# Designing an antibody Fv against a vanilla AB hydrolase-1 protein

The target is an AB hydrolase-1 domain-containing protein from Vanilla planifolia.

Target sequence: MEAEAISHRMAEVNGIKLHVAEKGEGPVVLFVHGFPDLWYTWRHQIVCLADRGYNAVAPDLRGYGDSDVPSELAAYSILHIVGDLVALIDSLGQDKATRKLKLHSVHHKKKKKKKP

Starting Fv, numbered sequentially along each chain: VH: QVQLVESGGGLVKPGGSLRLSCVSSGFTLKYHFMSWVRQAPGGGLEWVANINAGSSRTYYVDSVKGRFTSSRDNTKNSLFLQLNSLRAEDTGIYYCTRVDDDYMNWGQGTLVTVSS VL: DVVLTQSPLSLPVILGQPASISCRSSQSVLDPLGQNTLNWFQQRPGQSPRRLIYKASNRASGVPERFSGSGSGTDFTLEISRVEAEDVGIYYCMQMQLRSSTFGQGTKVEIK

A model of the two together, with the target as the first chain:
């Protein structure tokens, strides 16, 4: 029942297609996974933040999950990953109900119990 | 409780085939990065294959490329490793593992013996 | 390809004393996000391996504080501040990445 509340779409940004899990309306909170996870690691935080009036957004990074998988190893640099995230944020800003972006980034211990 | 149970090992002649299974419980298989690791008798650990979360993309150590194929069936919570063209050096205990950023689970292993 | 070289391969230890194991990589094991991909595992006789340390320095859940990891890039160390009898076993370093992974040779830890 609650699992059907999280929306999934493909975003074409920065020259690739990224799978994006999202829920809610309001200021954007971007959740970024690391190796070896997916958007799924943020599933509880997505619901929690959406219930508190945020637009919670969690992409699969390039090479992960349902996102595109470039064949060249050079396509997996930090600059490509950051470029994907910046382009995704920009695409969300183009639909603006709000100009504010709150980032819950990959922490050293990104998958902790609770997020503010 | 996360559990991983390997099966399908046995004695086989060089050039033969085996199909290993790993049945999982306590988590949703499709969202997790999985790996196969083997250990020769009296020897060290060797990575064999990675199976990415979400997609069925797989990566193999060079010594088994073209001979081994891994797949998953998320509806049965099962991971498979097809071992073809087996060689004596493939003898060992084969483990499946679930790999998360901060957690890793191992099965008990299944023994593959390749002998004339 | 990444090659991990452990030293020593055999480590006799004294209960209550510190112990240290080195792991050297043939090339940097930083991922594209700048994180160390180096793990440490313990394998007790007859058991499956278990992870002690991930990302070079983070203790896995349930791992005693006497275990610590350090290092970056190519040179890594696992330390046991006070060896206990239960610490006997084989210790492996491993780099773990999306497309490939590599183990070190293992270090057998035994009580003198």
């Amino acid at each position: 029942m609650e699992a059907e509340a999280i929306s999934h779409r493909m975003a074409e940004v920065n020259g690739i297609k990224l799978h994006v899990a999202e829920k809610g309306e309001g200021p954007v909170v971007l959740f970024v996974h690391g190796f070896p996870d997916l958007w799924y690691t943020w599933r509880h935080q997505i619901v929690c933040l959406a219930d508190r009036g945020y637009n919670a957004v969690a992409p699969d990074l390039r090479g992960y999950g349902d996102s595109d998988v470039p064949s060249e190893l050079a396509a997996y640099s930090i600059l490509h990953i950051v470029g994907d995230l910046v382009a995704l944020i920009d695409s969300l800003g183009q639909d603006k109900a709000t100009r504010k972006l709150k980032l819950h980034s990959v922490h050293h211990k990104k998958k902790k119990k609770k997020k503010p | 409780q996360v559990q991983l149970v390997e099966s399908g090992g046995g004695l086989v002649k060089p050039g033969g085939s085996l199909r290993l299974s790993c049945v999982s419980s306590g988590f949703t298989l499709k969202y997790h990065f999985m790996s196969w690791v083997r250990q020769a008798p009296g020897g060290g650990l060797e990575w064999v294959a990675n199976i990415n979360a979400g997609s069925s993309r797989t990566y193999y150590v060079d010594s088994v490329k073209g001979r081994f194929t891994s797949s998953r069936d998320n509806t049965k919570n099962s991971l498979f490793l097809q071992l073809n063209s087996l060689r004596a050096e493939d003898t060992g205990i084969y483990y499946c593992t679930r790999v998360d950023d901060d957690y890793m689970n191992w099965g008990q292993g299944t023994l593959v013996t390749v002998s004339s | 390809d990444v090659v991990l070289t452990q030293s020593p391969l055999s480590l006799p230890v004294i209960l209550g004393q510190p112990a240290s194991i080195s792991c050297r990589s043939s090339q940097s094991v930083l991922d594209p996000l700048g994180q160390n991909t180096l793990n440490w595992f313990q394998q007790r006789p007859g058991q499956s391996p278990r992870r002690l340390i991930y990302k070079a320095s983070n203790r896995a859940s349930g791992v005693p504080e006497r275990f610590s990891g350090s290092g970056s890039g190519t040179d890594f160390t696992l330390e046991i501040s006070r060896v206990e009898a239960e610490d006997v076993g084989i210790y492996y370093c491993m780099q773990m990445q999306l497309r490939s992974s590599t183990f070190g040779q293992g270090t057998k830890v035994e009580i003198k």

All structures here are computed, so every effect on binding is a prediction rather than a measurement.

## Heavy CDR1 and the light-chain loops

What happens when heavy Tyr31Glu, heavy Asp101Asn and light Arg99Leu enter the starting design together?

Prediction: The variant ranks far worse than the template, the best design so far, which stays unchanged. In the template, heavy Tyr31 rests against target Trp39 and Tyr40, while heavy Asp101 only grazes the target. Light Arg99 lies against target Leu73 and Tyr76 and hydrogen-bonds to Tyr76 and the Pro70 backbone. The variant cannot be placed reliably on the target. Losing the ring or the hydrogen bonds could be costly, but this trial cannot separate the mutations.

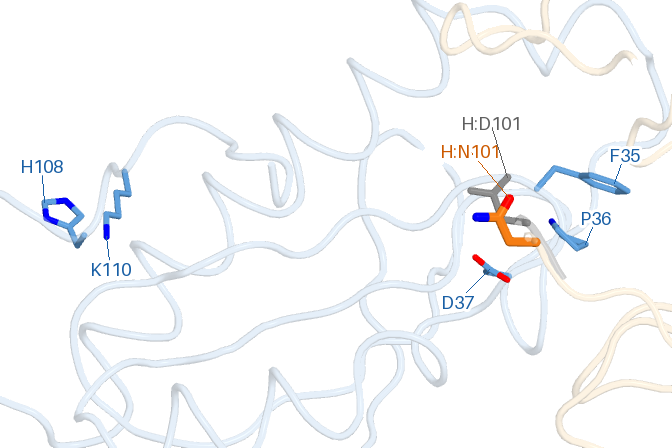
Heavy Asp101Asn, with the old side chain gray, the new one orange, and target Phe35, Pro36, Asp37, His108 and Lys110 blue. Throughout, dashed lines are the polar contacts of just the one model drawn; the text goes by what most predictions agree on, which may be fewer bonds.

How does heavy His32Leu fare alone?

Prediction: It comes out far behind, with no dependable model of the complex. Heavy His32 only brushes target Tyr40, so its contacts do not explain the drop. The histidine may instead help shape its own loop.

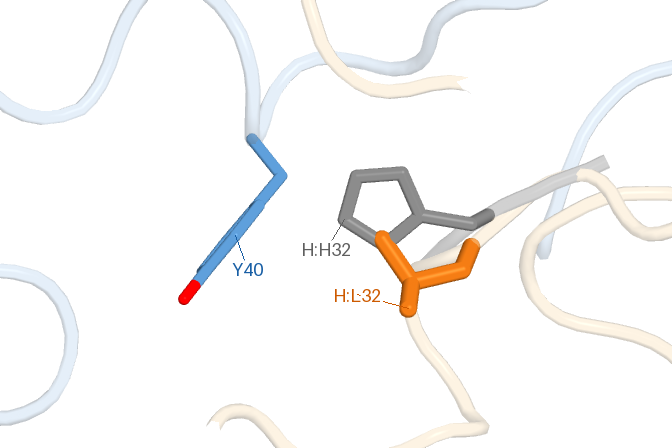
Heavy His32Leu beside target Tyr40.

What does a larger ring do, as in heavy Tyr31Trp?

Prediction: Computed binding stays about level, and the template keeps tyrosine. Tryptophan preserves the contacts with target Trp39 and Tyr40 and also reaches Leu38. This helical, aromatic patch seems to accept either flat ring, without rewarding the extra surface.

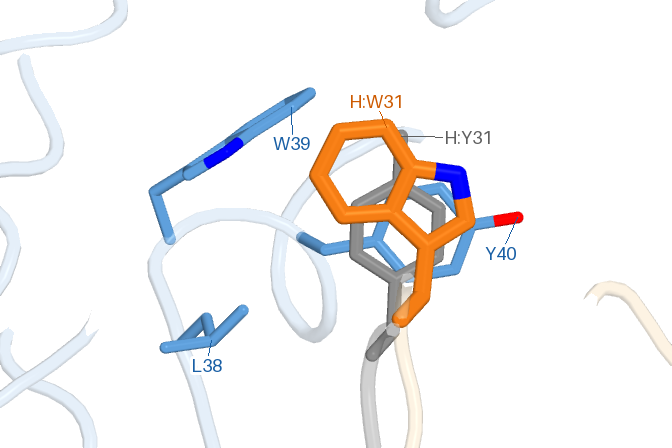
Heavy Tyr31Trp with target Leu38, Trp39 and Tyr40.

What follows from pairing light Leu33Met in CDR1 with light Leu98Trp in CDR3?

Prediction: The pair ranks worse and is dropped. Light Leu33 sits against target Ile78 and Ile81; methionine keeps Ile78 but trades Ile81 for Val106 and His107. At light position 98, tryptophan keeps target Phe35 but exchanges Tyr64 for Tyr76. Heavy Val99 also loses its contact with target Pro36. Both replacements are hydrophobic, so shape is the likelier problem, though either could be responsible.

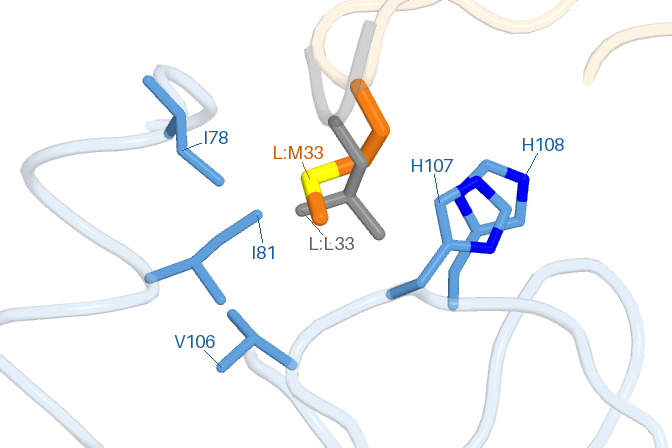
Light Leu33Met among target Ile78, Ile81, Val106, His107 and His108.

Where do heavy Gly54Ser and light Arg99Lys leave the design?

Prediction: Computed binding falls sharply, and the template stands. Heavy Gly54, in CDR2, has only glancing contact with target Leu38, Gly65 and Asp66. Lysine retains the charge of light Arg99 but lacks its branched guanidinium group, which may matter for hydrogen bonding to target Pro70 and Tyr76. With two mutations and no trustworthy bound structure, that remains a guess.

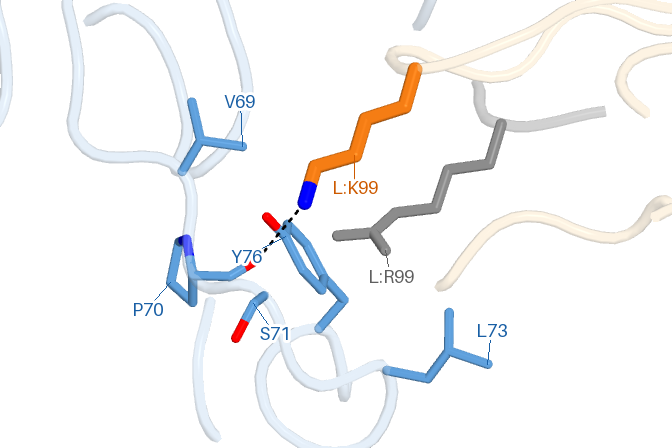
Light Arg99Lys near target Val69, Pro70, Ser71, Leu73 and Tyr76.

What is the effect of moving a side-chain branch with light Leu33Ile?

Prediction: The ranking hardly moves, so leucine remains. Isoleucine still meets target Ile78 but no longer reaches Ile81. A nonpolar side chain covering part of this helical patch appears to serve about as well.

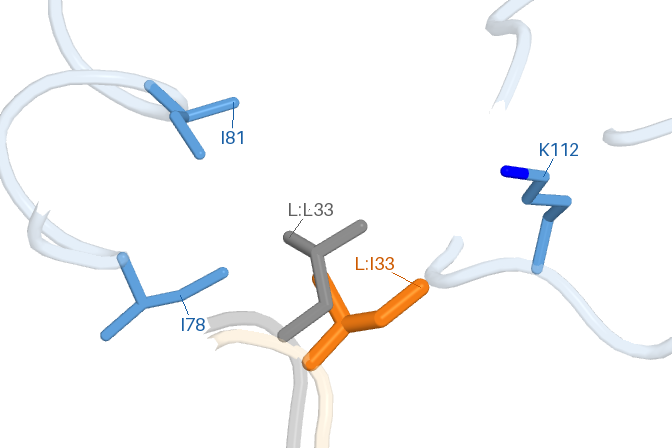
Light Leu33Ile with target Ile78, Ile81 and Lys112.

## The target's Phe35 loop and its surroundings

How does the complex respond to heavy Asn52Thr in CDR2 and heavy Val99Ile in CDR3?

Prediction: Together they are predicted to destabilize it greatly, and neither is kept. Heavy Asn52 just skims target Gly63, while heavy Val99 leans on target Pro36. The variant has no convincing placement. Crowding at the proline or altered loop geometry is possible, but the contacts do not show why such modest changes cost so much.

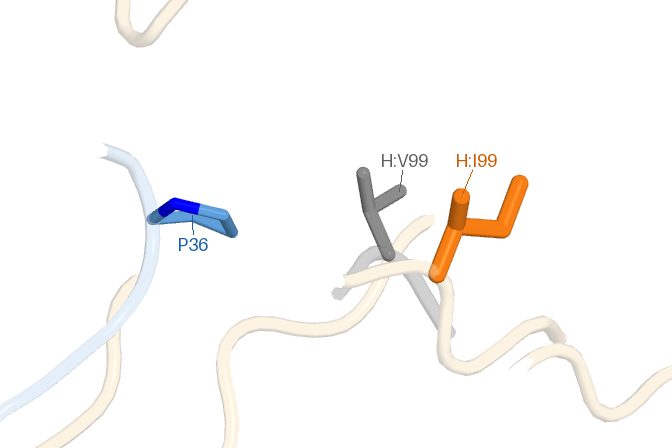
Heavy Val99Ile next to target Pro36.

What about heavy Phe33Thr, heavy Ala53Ser and light Met96Val in one trial?

Prediction: This set lands far behind the template. Heavy Phe33 normally covers target Phe35 and Pro36, light Met96 also meets Phe35, and heavy Ala53 touches target Leu38. The replacements are shorter or more polar, and no reliable complex emerges. Together they probably leave this hydrophobic target loop poorly covered.

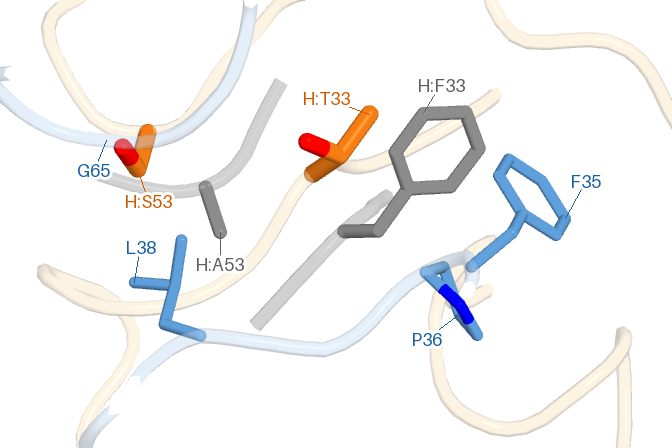
Heavy Ala53Ser and Phe33Thr, overlaid on the template's pose, with target Phe35, Pro36, Leu38 and Gly65.

Which way does computed binding move with heavy Tyr31Phe and heavy Arg57Trp?

Prediction: It goes steeply down, so both are discarded. Phenylalanine keeps a ring to face target Trp39 and Tyr40 but lacks the hydroxyl. Tryptophan replaces a flexible, charged CDR2 side chain beside target Val69 with a bulky, rigid one. The modeled arrangement is too uncertain to show which change matters.

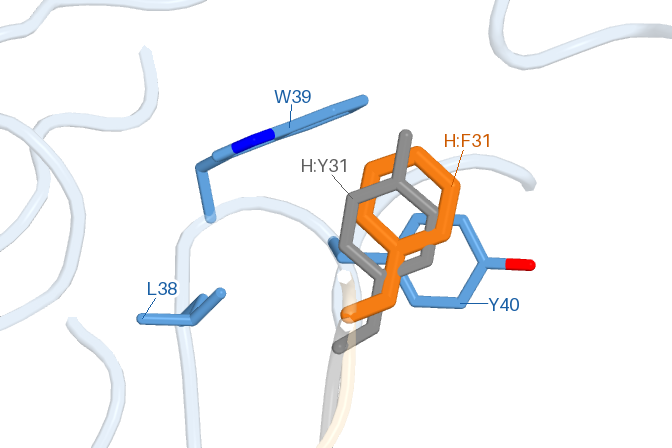
Heavy Tyr31Phe alongside target Leu38, Trp39 and Tyr40.

How do heavy Phe33Val, heavy Asp101Gln and light Arg99Asn add up?

Prediction: They rank worse, leaving the template in place. Heavy Val33 holds target Pro36 but loses Phe35. Light Asn99 gives up the arginine's hydrogen bonds and scarcely reaches target Leu73. There are gains too: heavy Gln101 hydrogen-bonds to target Asp37 and heavy Asn52 to the target Gly63 backbone, while light Pro32 meets target Ile81 and light Leu98 meets target Gly63. The losses apparently outweigh these additions.

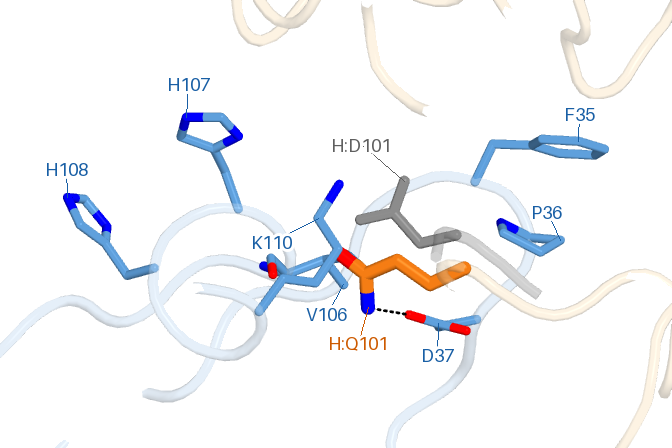
Heavy Asp101Gln amid target Phe35, Pro36, Asp37, Val106, His107, His108 and Lys110.

What does light Asn58Lys, in CDR2, change?

Prediction: The variant roughly ties with the template and is not adopted. Asparagine lies against target His108 and hydrogen-bonds to it, whereas lysine finds no lasting partner. That hydrogen bond seems to contribute little, perhaps because water can satisfy the same groups.

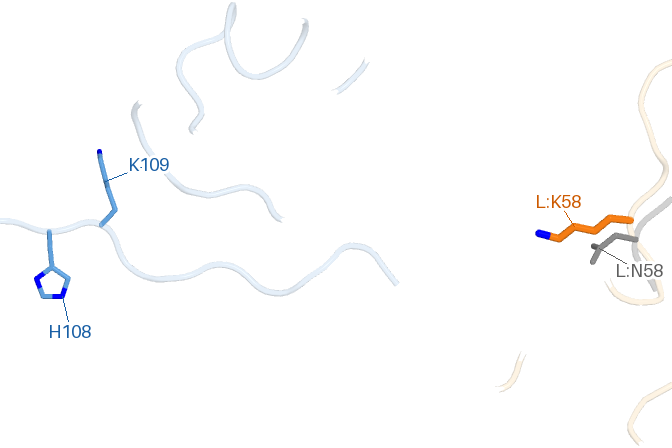
Light Asn58Lys near target His108 and Lys109.

Where does a variant with heavy Tyr31Ser, heavy Arg57Lys and light Met96Ile rank?

Prediction: It ranks far worse, and the template is retained. Serine removes the ring facing target Trp39 and Tyr40, lysine alters the side chain against target Val69, and isoleucine puts a stiffer, branched group by target Phe35. No credible binding geometry results. Poorer packing around the target's aromatic residues is plausible, but no single mutation can be blamed.

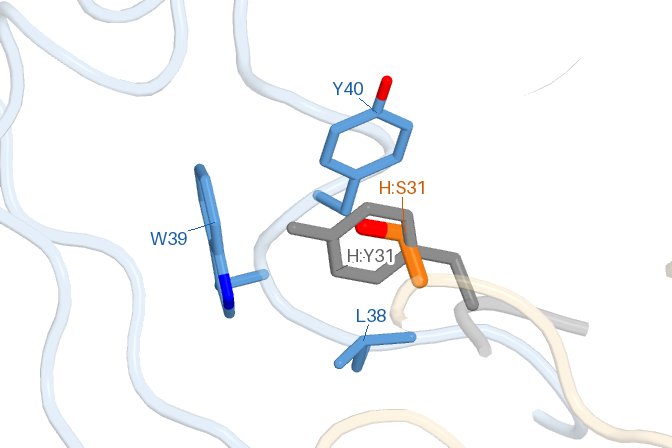
Heavy Tyr31Ser with target Leu38, Trp39 and Tyr40.

## Heavy CDR3 and target Asp37

What does heavy Asp101Asn do on its own?

Prediction: It comes out ahead and becomes the new template. The aspartate makes only faint contact with target Phe35, Pro36, Asp37 and Lys110; asparagine settles against target Val106. A neutral amide of similar size probably sits more comfortably near the negative Asp37. The first trial included this same mutation, which suggests that one or both of its companions caused that drop. They can evidently hide a useful change.

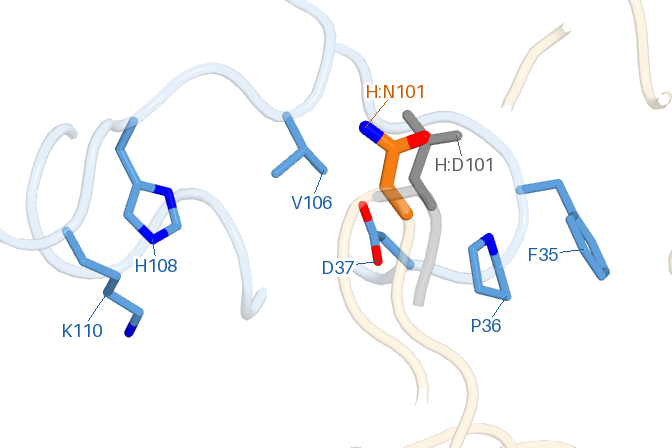
Heavy Asp101Asn among target Phe35, Pro36, Asp37, Val106, His108 and Lys110.

On this template, what comes of heavy Val99Ser with heavy Asp100Thr?

Prediction: Computed binding goes up, and both mutations join the template. Heavy Asp100 holds a negative charge close to target Asp37, whereas the neutral threonine lightly touches Pro36 and Asp37. Serine gives up most of the valine's contact with target Pro36. Relief of repulsion is the likeliest explanation, although neither mutation is tested alone.

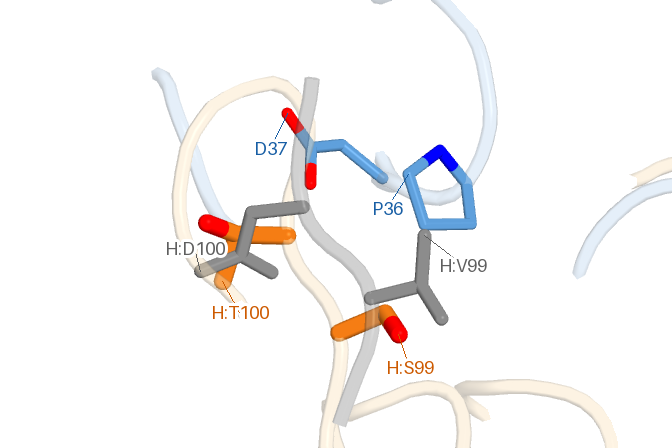
Heavy Asp100Thr and Val99Ser beside target Pro36 and Asp37.

## Heavy CDR2 and the target's helical patches

How do heavy Tyr31Val and heavy Gly54Met compare with the updated template?

Prediction: They fall far behind and are left out. Valine is hydrophobic but offers target Trp39 and Tyr40 no aromatic face. Methionine adds a long side chain where glycine skirts target Leu38, Gly65 and Asp66. Either could disturb the fit, and the variant's position on the target is unresolved.

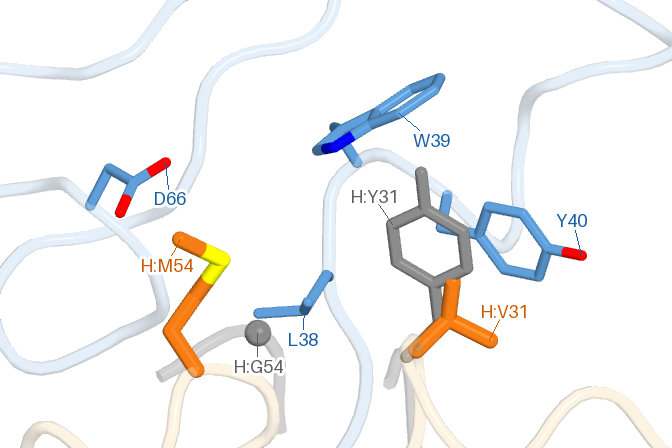
Heavy Tyr31Val and Gly54Met, superimposed on the template's pose, with target Leu38, Trp39, Tyr40 and Asp66.

What results from heavy Arg57Pro together with the framework mutation light Tyr54His?

Prediction: The ranking is about the same, so the template is unchanged. In this template, heavy Arg57 hydrogen-bonds to the target Gly65 backbone and rests on Val69; proline retains only a trace of the Val69 contact. Light Tyr54 grazes target Lys110, while histidine has no consistent contact. The Fv also shifts on the target, which may offset the losses.

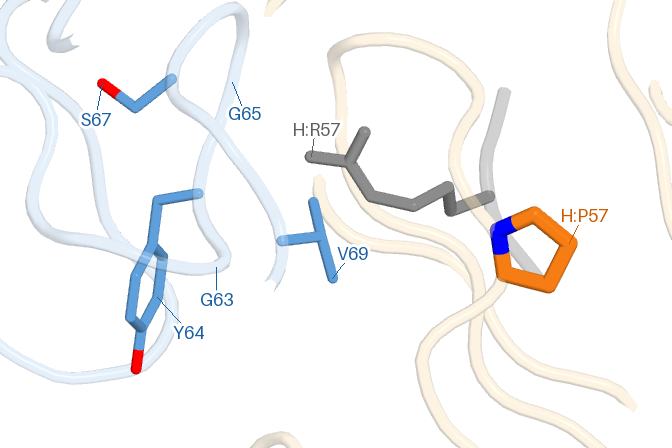
Heavy Arg57Pro near target Gly63, Tyr64, Gly65, Ser67 and Val69.

What happens with heavy Gly54Asp, heavy Ser55Val and light Leu33Phe?

Prediction: The combination is predicted to stabilize the complex and becomes the template. Light Phe33 keeps target Ile78 and Ile81 and extends to Leu61. Heavy Val55 fits against target Gly65 and Asp66, where serine hardly reaches Gly65. Heavy Asp54 gains firmer contact with target Leu38, though its charge lies near target Asp60 and Asp66.

Elsewhere, new hydrogen bonds link heavy Thr28 to target Tyr40, heavy Arg57 to the target Gly63 backbone, and heavy Asn101 to the target Phe35 backbone. Light Pro32 loses contact with target Tyr76. The added packing and hydrogen bonding may outweigh the repulsion, but the credit belongs to the set.

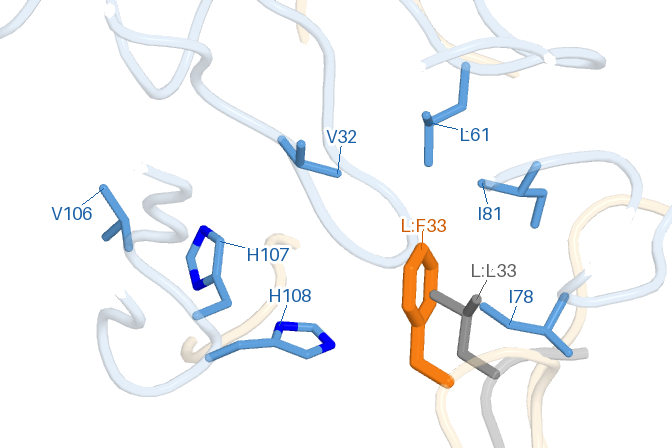
Light Leu33Phe surrounded by target Val32, Leu61, Ile78, Ile81, Val106, His107 and His108.

## The interface as a whole

This last template is the overall best and ranks far better than the start, with a confidently predicted interface. It carries heavy Gly54Asp, Ser55Val, Val99Ser, Asp100Thr and Asp101Asn, plus light Leu33Phe.

Final Fv: VH: QVQLVESGGGLVKPGGSLRLSCVSSGFTLKYHFMSWVRQAPGGGLEWVANINADVSRTYYVDSVKGRFTSSRDNTKNSLFLQLNSLRAEDTGIYYCTRSTNDYMNWGQGTLVTVSS VL: DVVLTQSPLSLPVILGQPASISCRSSQSVLDPFGQNTLNWFQQRPGQSPRRLIYKASNRASGVPERFSGSGSGTDFTLEISRVEAEDVGIYYCMQMQLRSSTFGQGTKVEIK

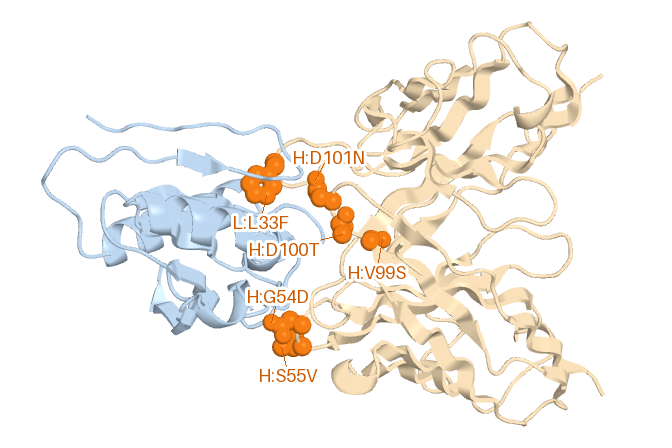
The final complex, with the target pale blue, the binder pale orange, and side chains that differ from the start as orange spheres.

The predictions favor aromatic and nonpolar cover for the target's stretch from Phe35 to Tyr40. Heavy position 31 suits tyrosine or tryptophan against target Trp39 and Tyr40. Heavy Phe33, light Met96 and light Leu98 gather around target Phe35, and heavy Ala53 meets target Leu38. Light position 33 suits a hydrophobic side chain facing the target's Ile78 patch: leucine and isoleucine rank alike, and phenylalanine appears in the best design.

Among polar positions, they favor neutral residues in heavy CDR3 near target Asp37, most clearly heavy Asn101. They also favor keeping light Arg99, which hydrogen-bonds to target Tyr76 and the Pro70 and Ser71 backbone, although it is only ever replaced alongside other mutations. Heavy Asp54 and Val55 fit as part of a set, without showing that an acid is itself useful there.

The changes to avoid, by these predictions, are negative charge beside target Asp37, leucine in place of heavy His32, and combinations that strip the rings from heavy positions 31 or 33 or reshape the side chains around target Phe35.